Q: The target is a bacterial DUF3806 domain-containing protein.

Its sequence is: MSTALDDVVSTAKRAVTTFHERSNNGLDFSEESLSIVEEMLAEASDYVGEMPQSQVSGLVQLLGCYILEVARATYGGEYAWIDDTRGPVLVVGEPETHIAISTWDKVRGRLSGDTADNIPFFYQGFAEMARKRPPGQRTLFV

The starting minibinder is: GWLPFRFPVPWRRKDGRVETFRVYVLVAIPDADLSDGERREAEEDAYRQALEAKAFLEERFRRQ

Predicted complex (target, then binder):
């Protein structure tokens, strides 16, 4: 039986291999690489209406898990599974705090063309709070 | 339970344009039966937590 950790990590690694050519091998799990994810989503959003739903779902899962692994590689934490649509959440700071991020809906929004769902900006809100870890904070970025 | 908060934050892109991005957060509040006063206090605390996230992003915009 695979764990949520194993599932997210394997999916994120699959994103790297799937997109190695498109990203010019830029998906290196660094926070800086999230600008490449944003560029990829911006490009894909121009033709998402022509994509089968299964392809859309696959892209959401691949890039959503990739973003989560960038966060975990940087801040640690543990995964929990929400459901097949919203995917996993990364939680950092337990037990003193609960700073969490869920990425699949945000990727879906950006892929649909909503530039207010900018990936680096979204991630930065989580990242700033993950660094501070205010005692008693129980917040989920979505 | 979870209490949602949405607020806009301005952000400067690399090409110099300023765009408004949305911040969405869910803040936990107790699921237990709360008195009206306890619920009001929990909601106020949740709002303070959401404002902290907003403040971090607004500070980064000012530093751009």

A: All the structures and changes in binding discussed here come from computation, not from measurement.

Q: What happens when the binder takes two replacements, valine 25 to glycine and alanine 28 to leucine?

A: Computed binding goes down. Both positions lie on the binder's second strand, where Val25 rests against the target's Thr139 and Phe141, and Ala28 pairs its backbone with the target's Arg138. The variant cannot be placed reliably on the target, so its contacts are unknown. Glycine removes a nonpolar side chain and tends to loosen a strand, a plausible cause, but this pair cannot separate the two effects. The starting design remains the current lead.

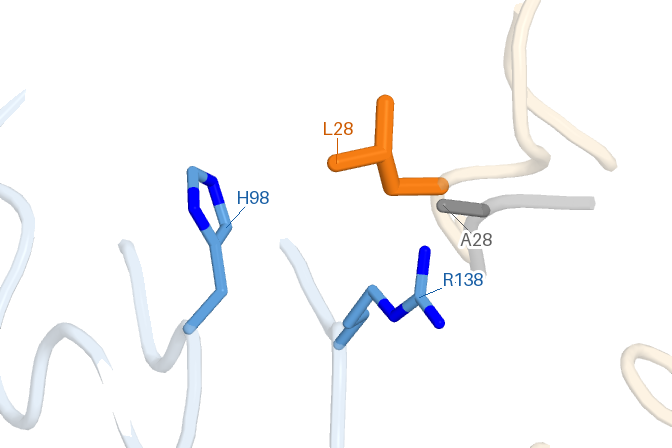
Alanine 28 to leucine near the target's His98 and Arg138, with the old side chain gray, the new one orange and target residues blue. These views use one predicted model apiece and draw its polar contacts as dashes; only those that persist from model to model count as bonds in the text.

Q: What about leucine 26 to phenylalanine?

A: This is a far poorer predicted binder, and it is dropped. Leu26, on the same strand, hydrogen-bonds backbone to backbone with the target's Leu140 and lies against both Leu140 and Val142. With phenylalanine, no dependable bound arrangement emerges. A rigid ring may fit this aliphatic patch less well than leucine does.

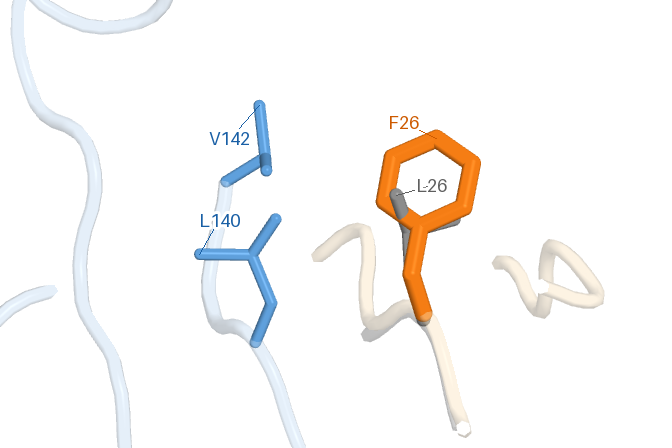
Leucine 26 to phenylalanine, beside the target's Leu140 and Val142.

Q: How does arginine 60 to tyrosine fare?

A: Computed binding goes up, and this variant becomes the current lead. Arg60, on the binder's helix, forms a salt bridge with the target's Glu128 but also sits near the target's positive Arg131. Tyr60 instead lies against the target's Gln124 and Glu128. Relief of repulsion and the ring's broad surface probably outweigh the lost salt bridge. Elsewhere, the binder's Phe61 gains contact with the target's Phe121, while its Trp11 and Trp2 lose touch with the target's Phe121 and Leu140, respectively.

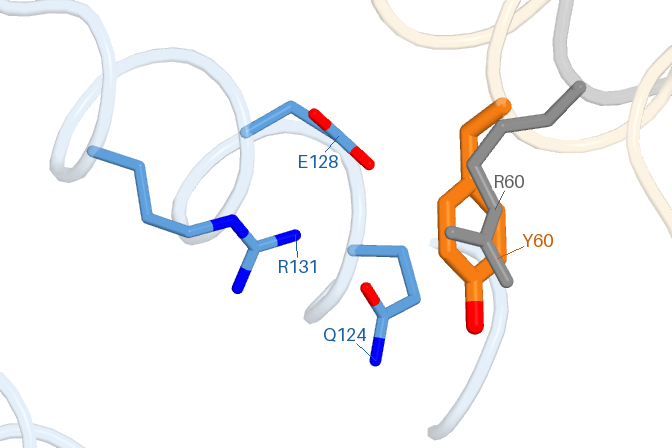
Arginine 60 to tyrosine, with the target's Gln124, Glu128 and Arg131.

Q: And alanine 28 to glutamine?

A: Predicted binding is about the same, so alanine stays. Both residues touch the target's Arg138 and pair with its backbone. That bond needs no particular side chain, which may explain the indifference.

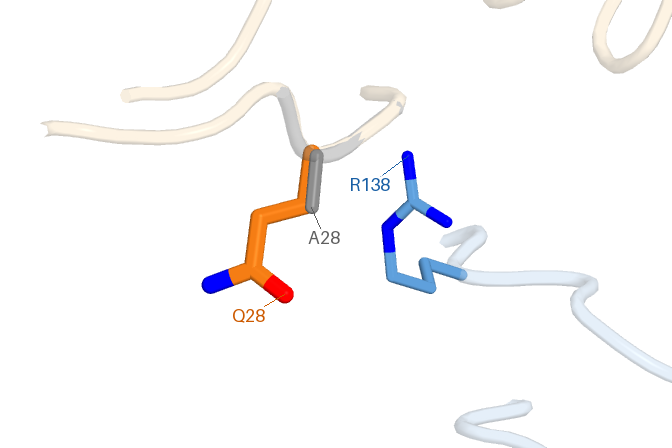
Alanine 28 to glutamine, next to the target's Arg138.

Q: What does tyrosine 24 to serine do?

A: It gives a better predicted binder, which takes over as the current lead. On the second strand, Ser24 keeps the backbone hydrogen bond and the contact that Tyr24 makes with the target's Val142, while the binder's Phe21 loses contact with the target's Ala116. These contacts do not explain the gain. Possibly a small polar side chain is easier to accommodate at the end of the target's chain.

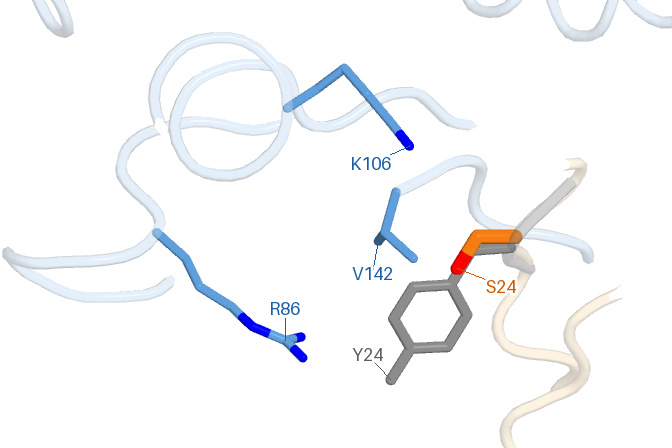
Tyrosine 24 to serine, with the target's Arg86, Lys106 and Val142.

Q: With Ser24 in place, what comes of alanine 28 to glutamine?

A: Computed binding holds roughly level, and the replacement is not kept. Gln28 preserves alanine's backbone pairing and contact with the target's Arg138 and adds hydrogen bonding to that residue. Such bonding may do little more than replace bonds to water.

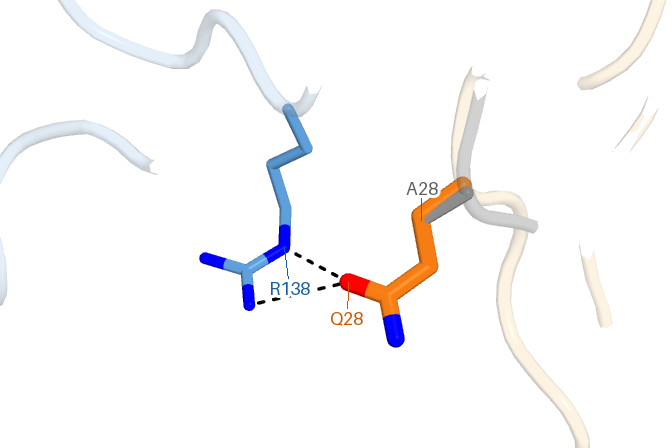
Alanine 28 to glutamine in the Ser24 binder, beside the target's Arg138.

Q: What if phenylalanine 21 to valine comes together with leucine 26 to tyrosine?

A: Computed binding falls, and neither is carried forward. On the second strand, Phe21 touches the target's Asn118 and Phe121, whereas Val21 reaches only Phe121. Tyr26 retains leucine's backbone bond to the target's Leu140 and its contacts with Leu140 and Val142. The binder's Arg63 also loses a salt bridge with the target's Glu128. Shorter reach at 21 or another ring at 26 could be responsible, and the pair leaves that open.

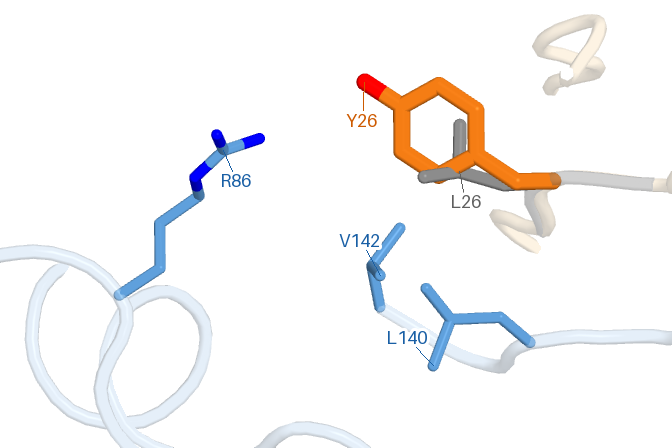
Leucine 26 to tyrosine, with the target's Arg86, Leu140 and Val142.

Q: How about phenylalanine 21 to tyrosine?

A: There is no clear change in predicted binding, and Phe21 stays. Either ring meets the target's Asn118 and Phe121, so the added hydroxyl appears to be tolerated without contributing much.

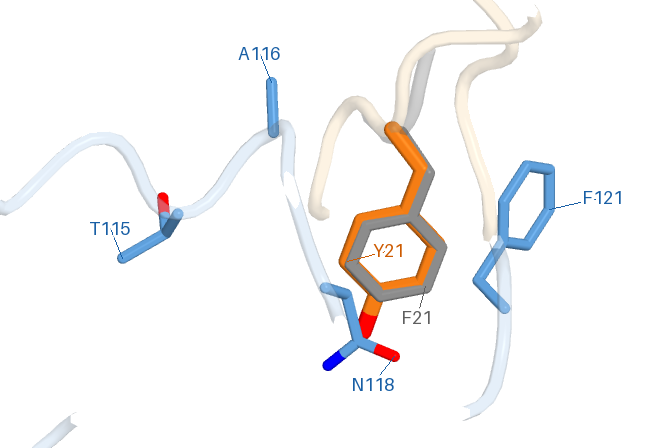
Phenylalanine 21 to tyrosine, among the target's Thr115, Ala116, Asn118 and Phe121.

Q: What follows from leucine 26 to alanine?

A: The variant is a poorer predicted binder and is set aside. Ala26 still pairs with and touches the target's Leu140, but it lacks leucine's contact with the target's Val142. The binder's Trp2 regains contact with Leu140, evidently without making up the loss. Taken with the aromatic variants, this suggests that position 26 needs a side chain long enough to span both target residues, with an aliphatic shape.

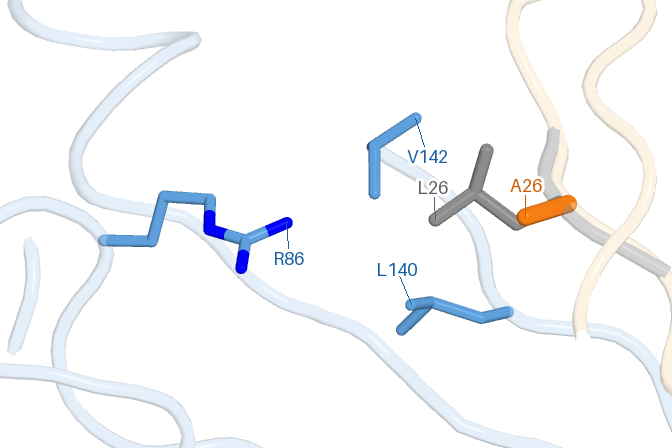
Leucine 26 to alanine, near the target's Arg86, Leu140 and Val142.

Q: And valine 23 to isoleucine?

A: Computed binding hardly moves, so the current lead keeps valine. Val23, on the second strand, sits against the target's Phe121. Ile23 only grazes that ring and the target's Phe141, so its extra carbon seems to bring no useful packing.

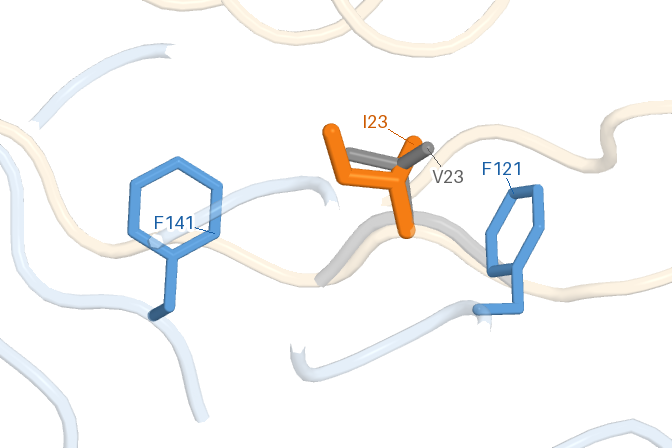
Valine 23 to isoleucine, with the target's Phe121 and Phe141.

Q: What is the result of phenylalanine 61 to leucine?

A: Computed binding rises, and Leu61 joins the current lead. This position, near the end of the binder's helix, contacts the target's Phe121 with either side chain, so the contacts alone give no reason. Leucine is smaller and favors helices, and it may settle more comfortably against the target's ring.

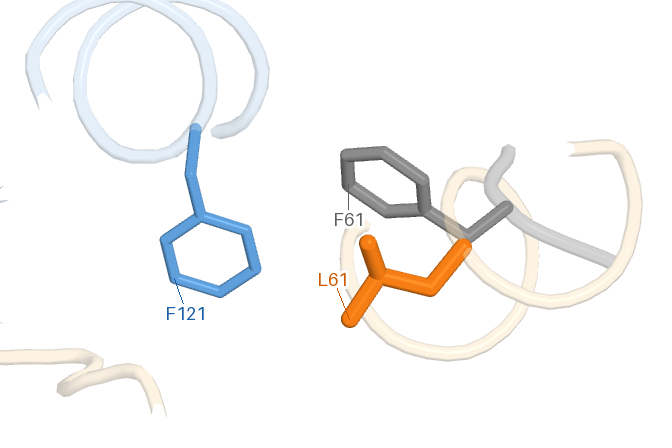
Phenylalanine 61 to leucine, beside the target's Phe121.

Q: At the same position, what about leucine 61 to proline?

A: That makes a poorer predicted binder, so leucine is retained. Pro61 has no consistent contact with the target, giving up leucine's hold on its Phe121, and the binder's Leu57 loses contact with the target's Gln124. Proline cannot donate a helical backbone hydrogen bond, so it probably disturbs this end of the helix as well.

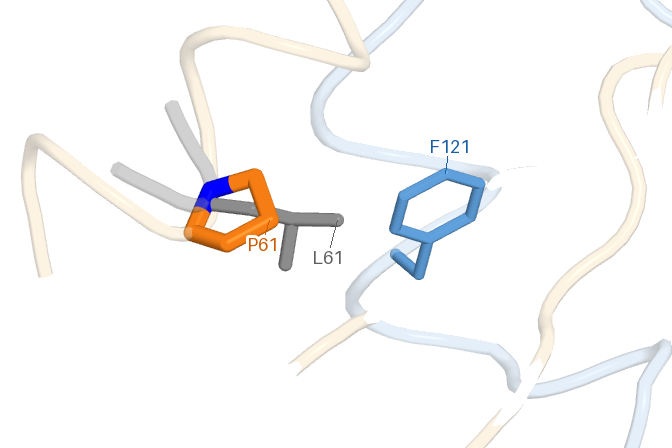
Leucine 61 to proline, beside the target's Phe121.

Q: How does alanine 28 to glutamine behave in the binder carrying Leu61?

A: Predicted binding is again essentially unchanged, and alanine remains. Gln28 makes the same backbone bond and contact with the target's Arg138 as Ala28, consistent with a position that works mainly through its backbone.

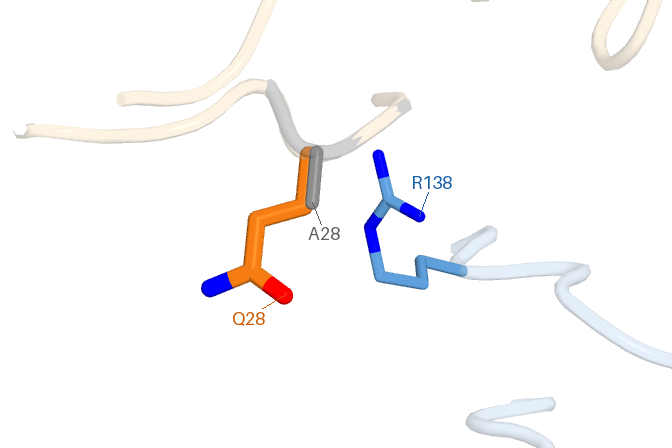
Alanine 28 to glutamine in the Leu61 binder, with the target's Arg138.

Q: What happens with glutamate 52 to leucine plus leucine 57 to glycine?

A: Computed binding goes up, and both helix replacements enter the current lead. Glu52 touches the target's Met129, while Leu52 reaches both Met129 and Pro134, nonpolar residues that suit a hydrocarbon side chain. Leu57 lies against the target's Phe121, Gln124 and Gly125, whereas Gly57 merely brushes Phe121. The gain could come from better nonpolar packing at 52, from less crowding at 57, or from both; neither can be credited alone.

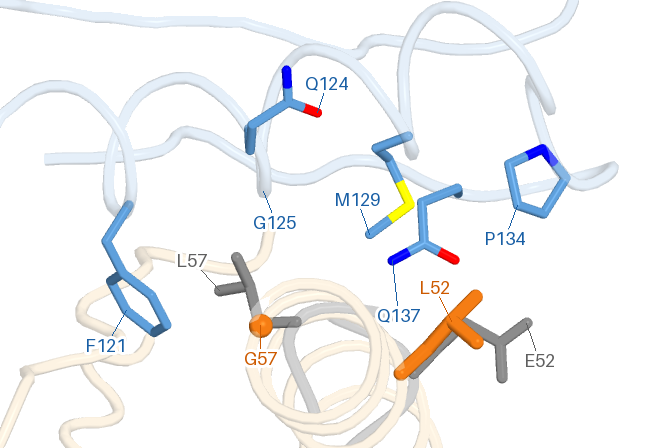
Glutamate 52 to leucine and leucine 57 to glycine, with the target's Phe121, Gln124, Gly125, Met129 and Pro134.

Q: What does phenylalanine 21 to methionine do?

A: It leaves computed binding about where it is and is not adopted. Met21 reaches the target's Asn118 and Phe121 just as phenylalanine does. Reach and nonpolar surface may therefore matter more here than an aromatic ring.

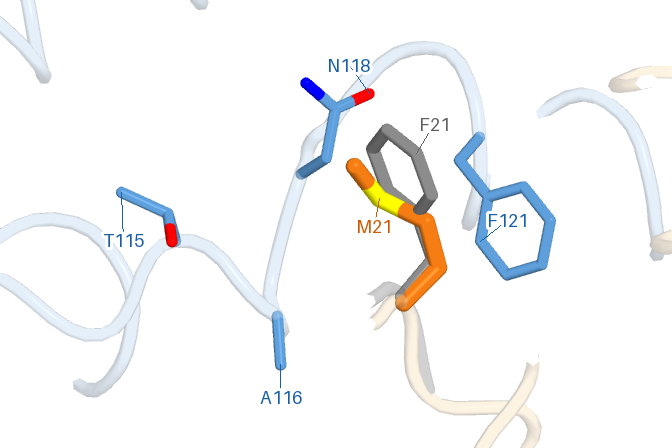
Phenylalanine 21 to methionine, among the target's Thr115, Ala116, Asn118 and Phe121.

Q: And alanine 28 to leucine by itself?

A: This is a comparable predicted binder, so the current lead stands. Leu28 keeps the pairing and contact with the target's Arg138, with further backbone hydrogen bonding to it, and the binder's Trp2 picks up the target's Leu140. This tolerance points to Gly25 as the likelier problem in the earlier pair, although the surrounding binder now differs.

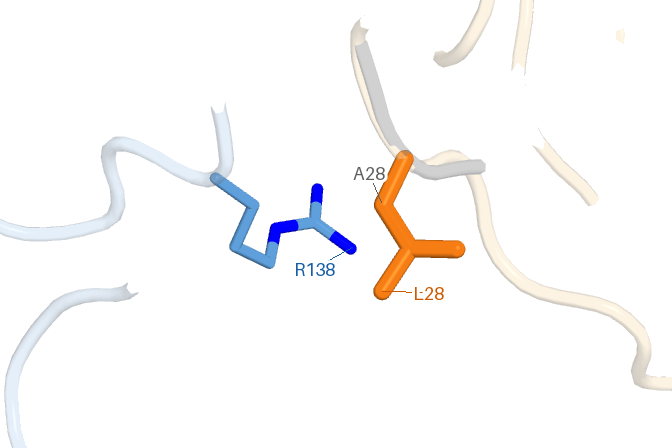
Alanine 28 to leucine, next to the target's Arg138.

Q: How does valine 23 to tyrosine turn out?

A: Computed binding goes down, and valine stays. Val23 contacts the target's Phe121, while Tyr23 also meets the target's Phe141 and hydrogen-bonds to the backbone of its Phe122 and Gly125. The binder's Arg22 is also no longer near the target's like-charged Lys106. These changes look favorable and do not account for the loss. Perhaps fitting a large ring and burying its hydroxyl costs more than the new contacts return.

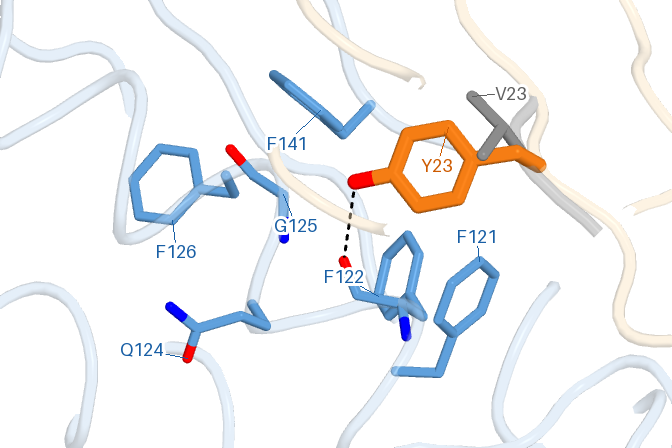
Valine 23 to tyrosine, with target residues including Phe121, Phe122, Gly125 and Phe141.

Q: What about leucine 52 to glutamine?

A: Predicted binding stays much the same, and Leu52 is kept. Gln52 holds on to the target's Met129 but not its Pro134, so the Pro134 contact seems dispensable. The earlier gain from the pair at 52 and 57 may owe more to removing glutamate's charge, or to Gly57, than to leucine's added packing.

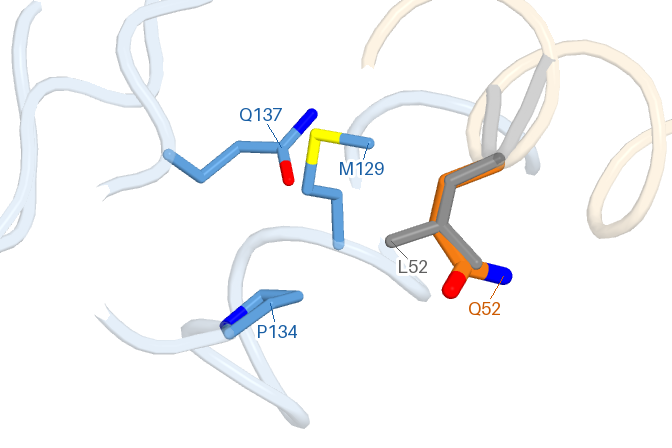
Leucine 52 to glutamine, near the target's Met129, Pro134 and Gln137.

Q: What comes of phenylalanine 56 to leucine?

A: Computed binding shows no real shift, and phenylalanine remains. From the binder's helix, both side chains lie against the target's Glu128, Met129 and Lys132. Leucine apparently supplies enough nonpolar surface for this stretch of the target's helix.

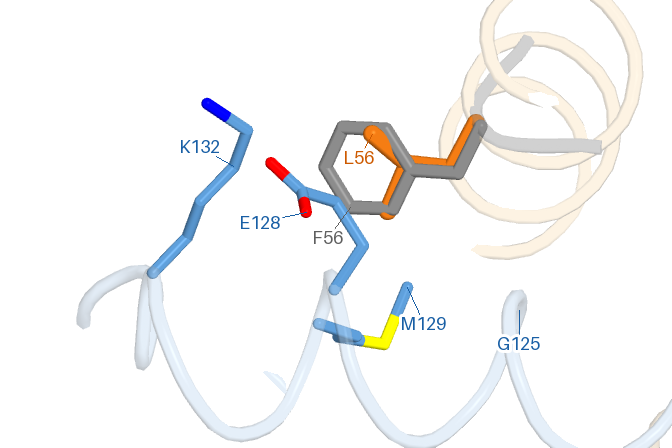
Phenylalanine 56 to leucine, with the target's Gly125, Glu128, Met129 and Lys132.

Q: Which design comes out best overall?

A: The current lead, a far better predicted binder than the starting design. It carries tyrosine 24 to serine, glutamate 52 to leucine, leucine 57 to glycine, arginine 60 to tyrosine and phenylalanine 61 to leucine, and its interface is modelled with confidence.

Its sequence is: GWLPFRFPVPWRRKDGRVETFRVSVLVAIPDADLSDGERREAEEDAYRQALLAKAFGEEYLRRQ

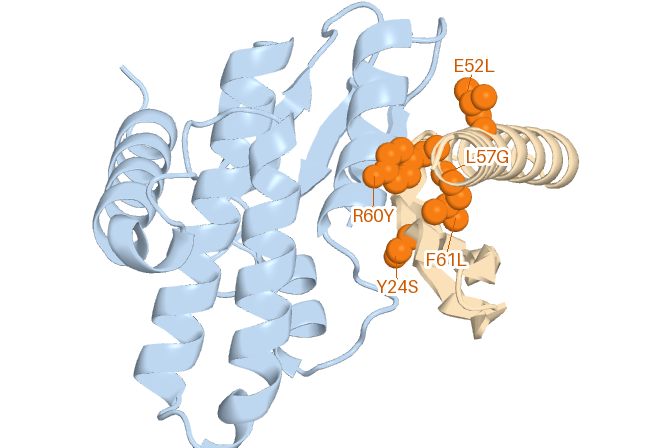
The whole final complex, with the target pale blue, the binder pale orange and side chains that differ from the start as orange spheres.

Q: So what does this target want from a binder?

A: The predictions favor a strand that pairs with the target's backbone, with binder positions 24, 26 and 28 bonding to the target's Val142, Leu140 and Arg138. Serine is preferred to tyrosine at 24, leucine is the best residue tried at 26, and 28 accepts alanine, glutamine or leucine. The binder's Val25 covers the target's Thr139 to Phe141. Its Arg22 forms salt bridges with the target's Asp114 and Asp117, and its Gln49 hydrogen-bonds along the target's Gln137 to Thr139, though no variant tests either.

They also favor nonpolar side chains around the target's Phe121: a long or aromatic one at binder position 21, valine or isoleucine at 23, and leucine at 61. Along the target's helix, they favor uncharged binder residues, with tyrosine at 60, phenylalanine or leucine at 56, and leucine or glutamine at 52, the latter choice seen only alongside Gly57.

They argue against alanine or phenylalanine at 26, tyrosine at 23 and proline at 61. Glycine at 25, valine at 21 and tyrosine at 26 are suspect too, though each appears only in a pair. Throughout, predicted binding seems to depend more on how well a side chain fits than on added hydrogen bonds.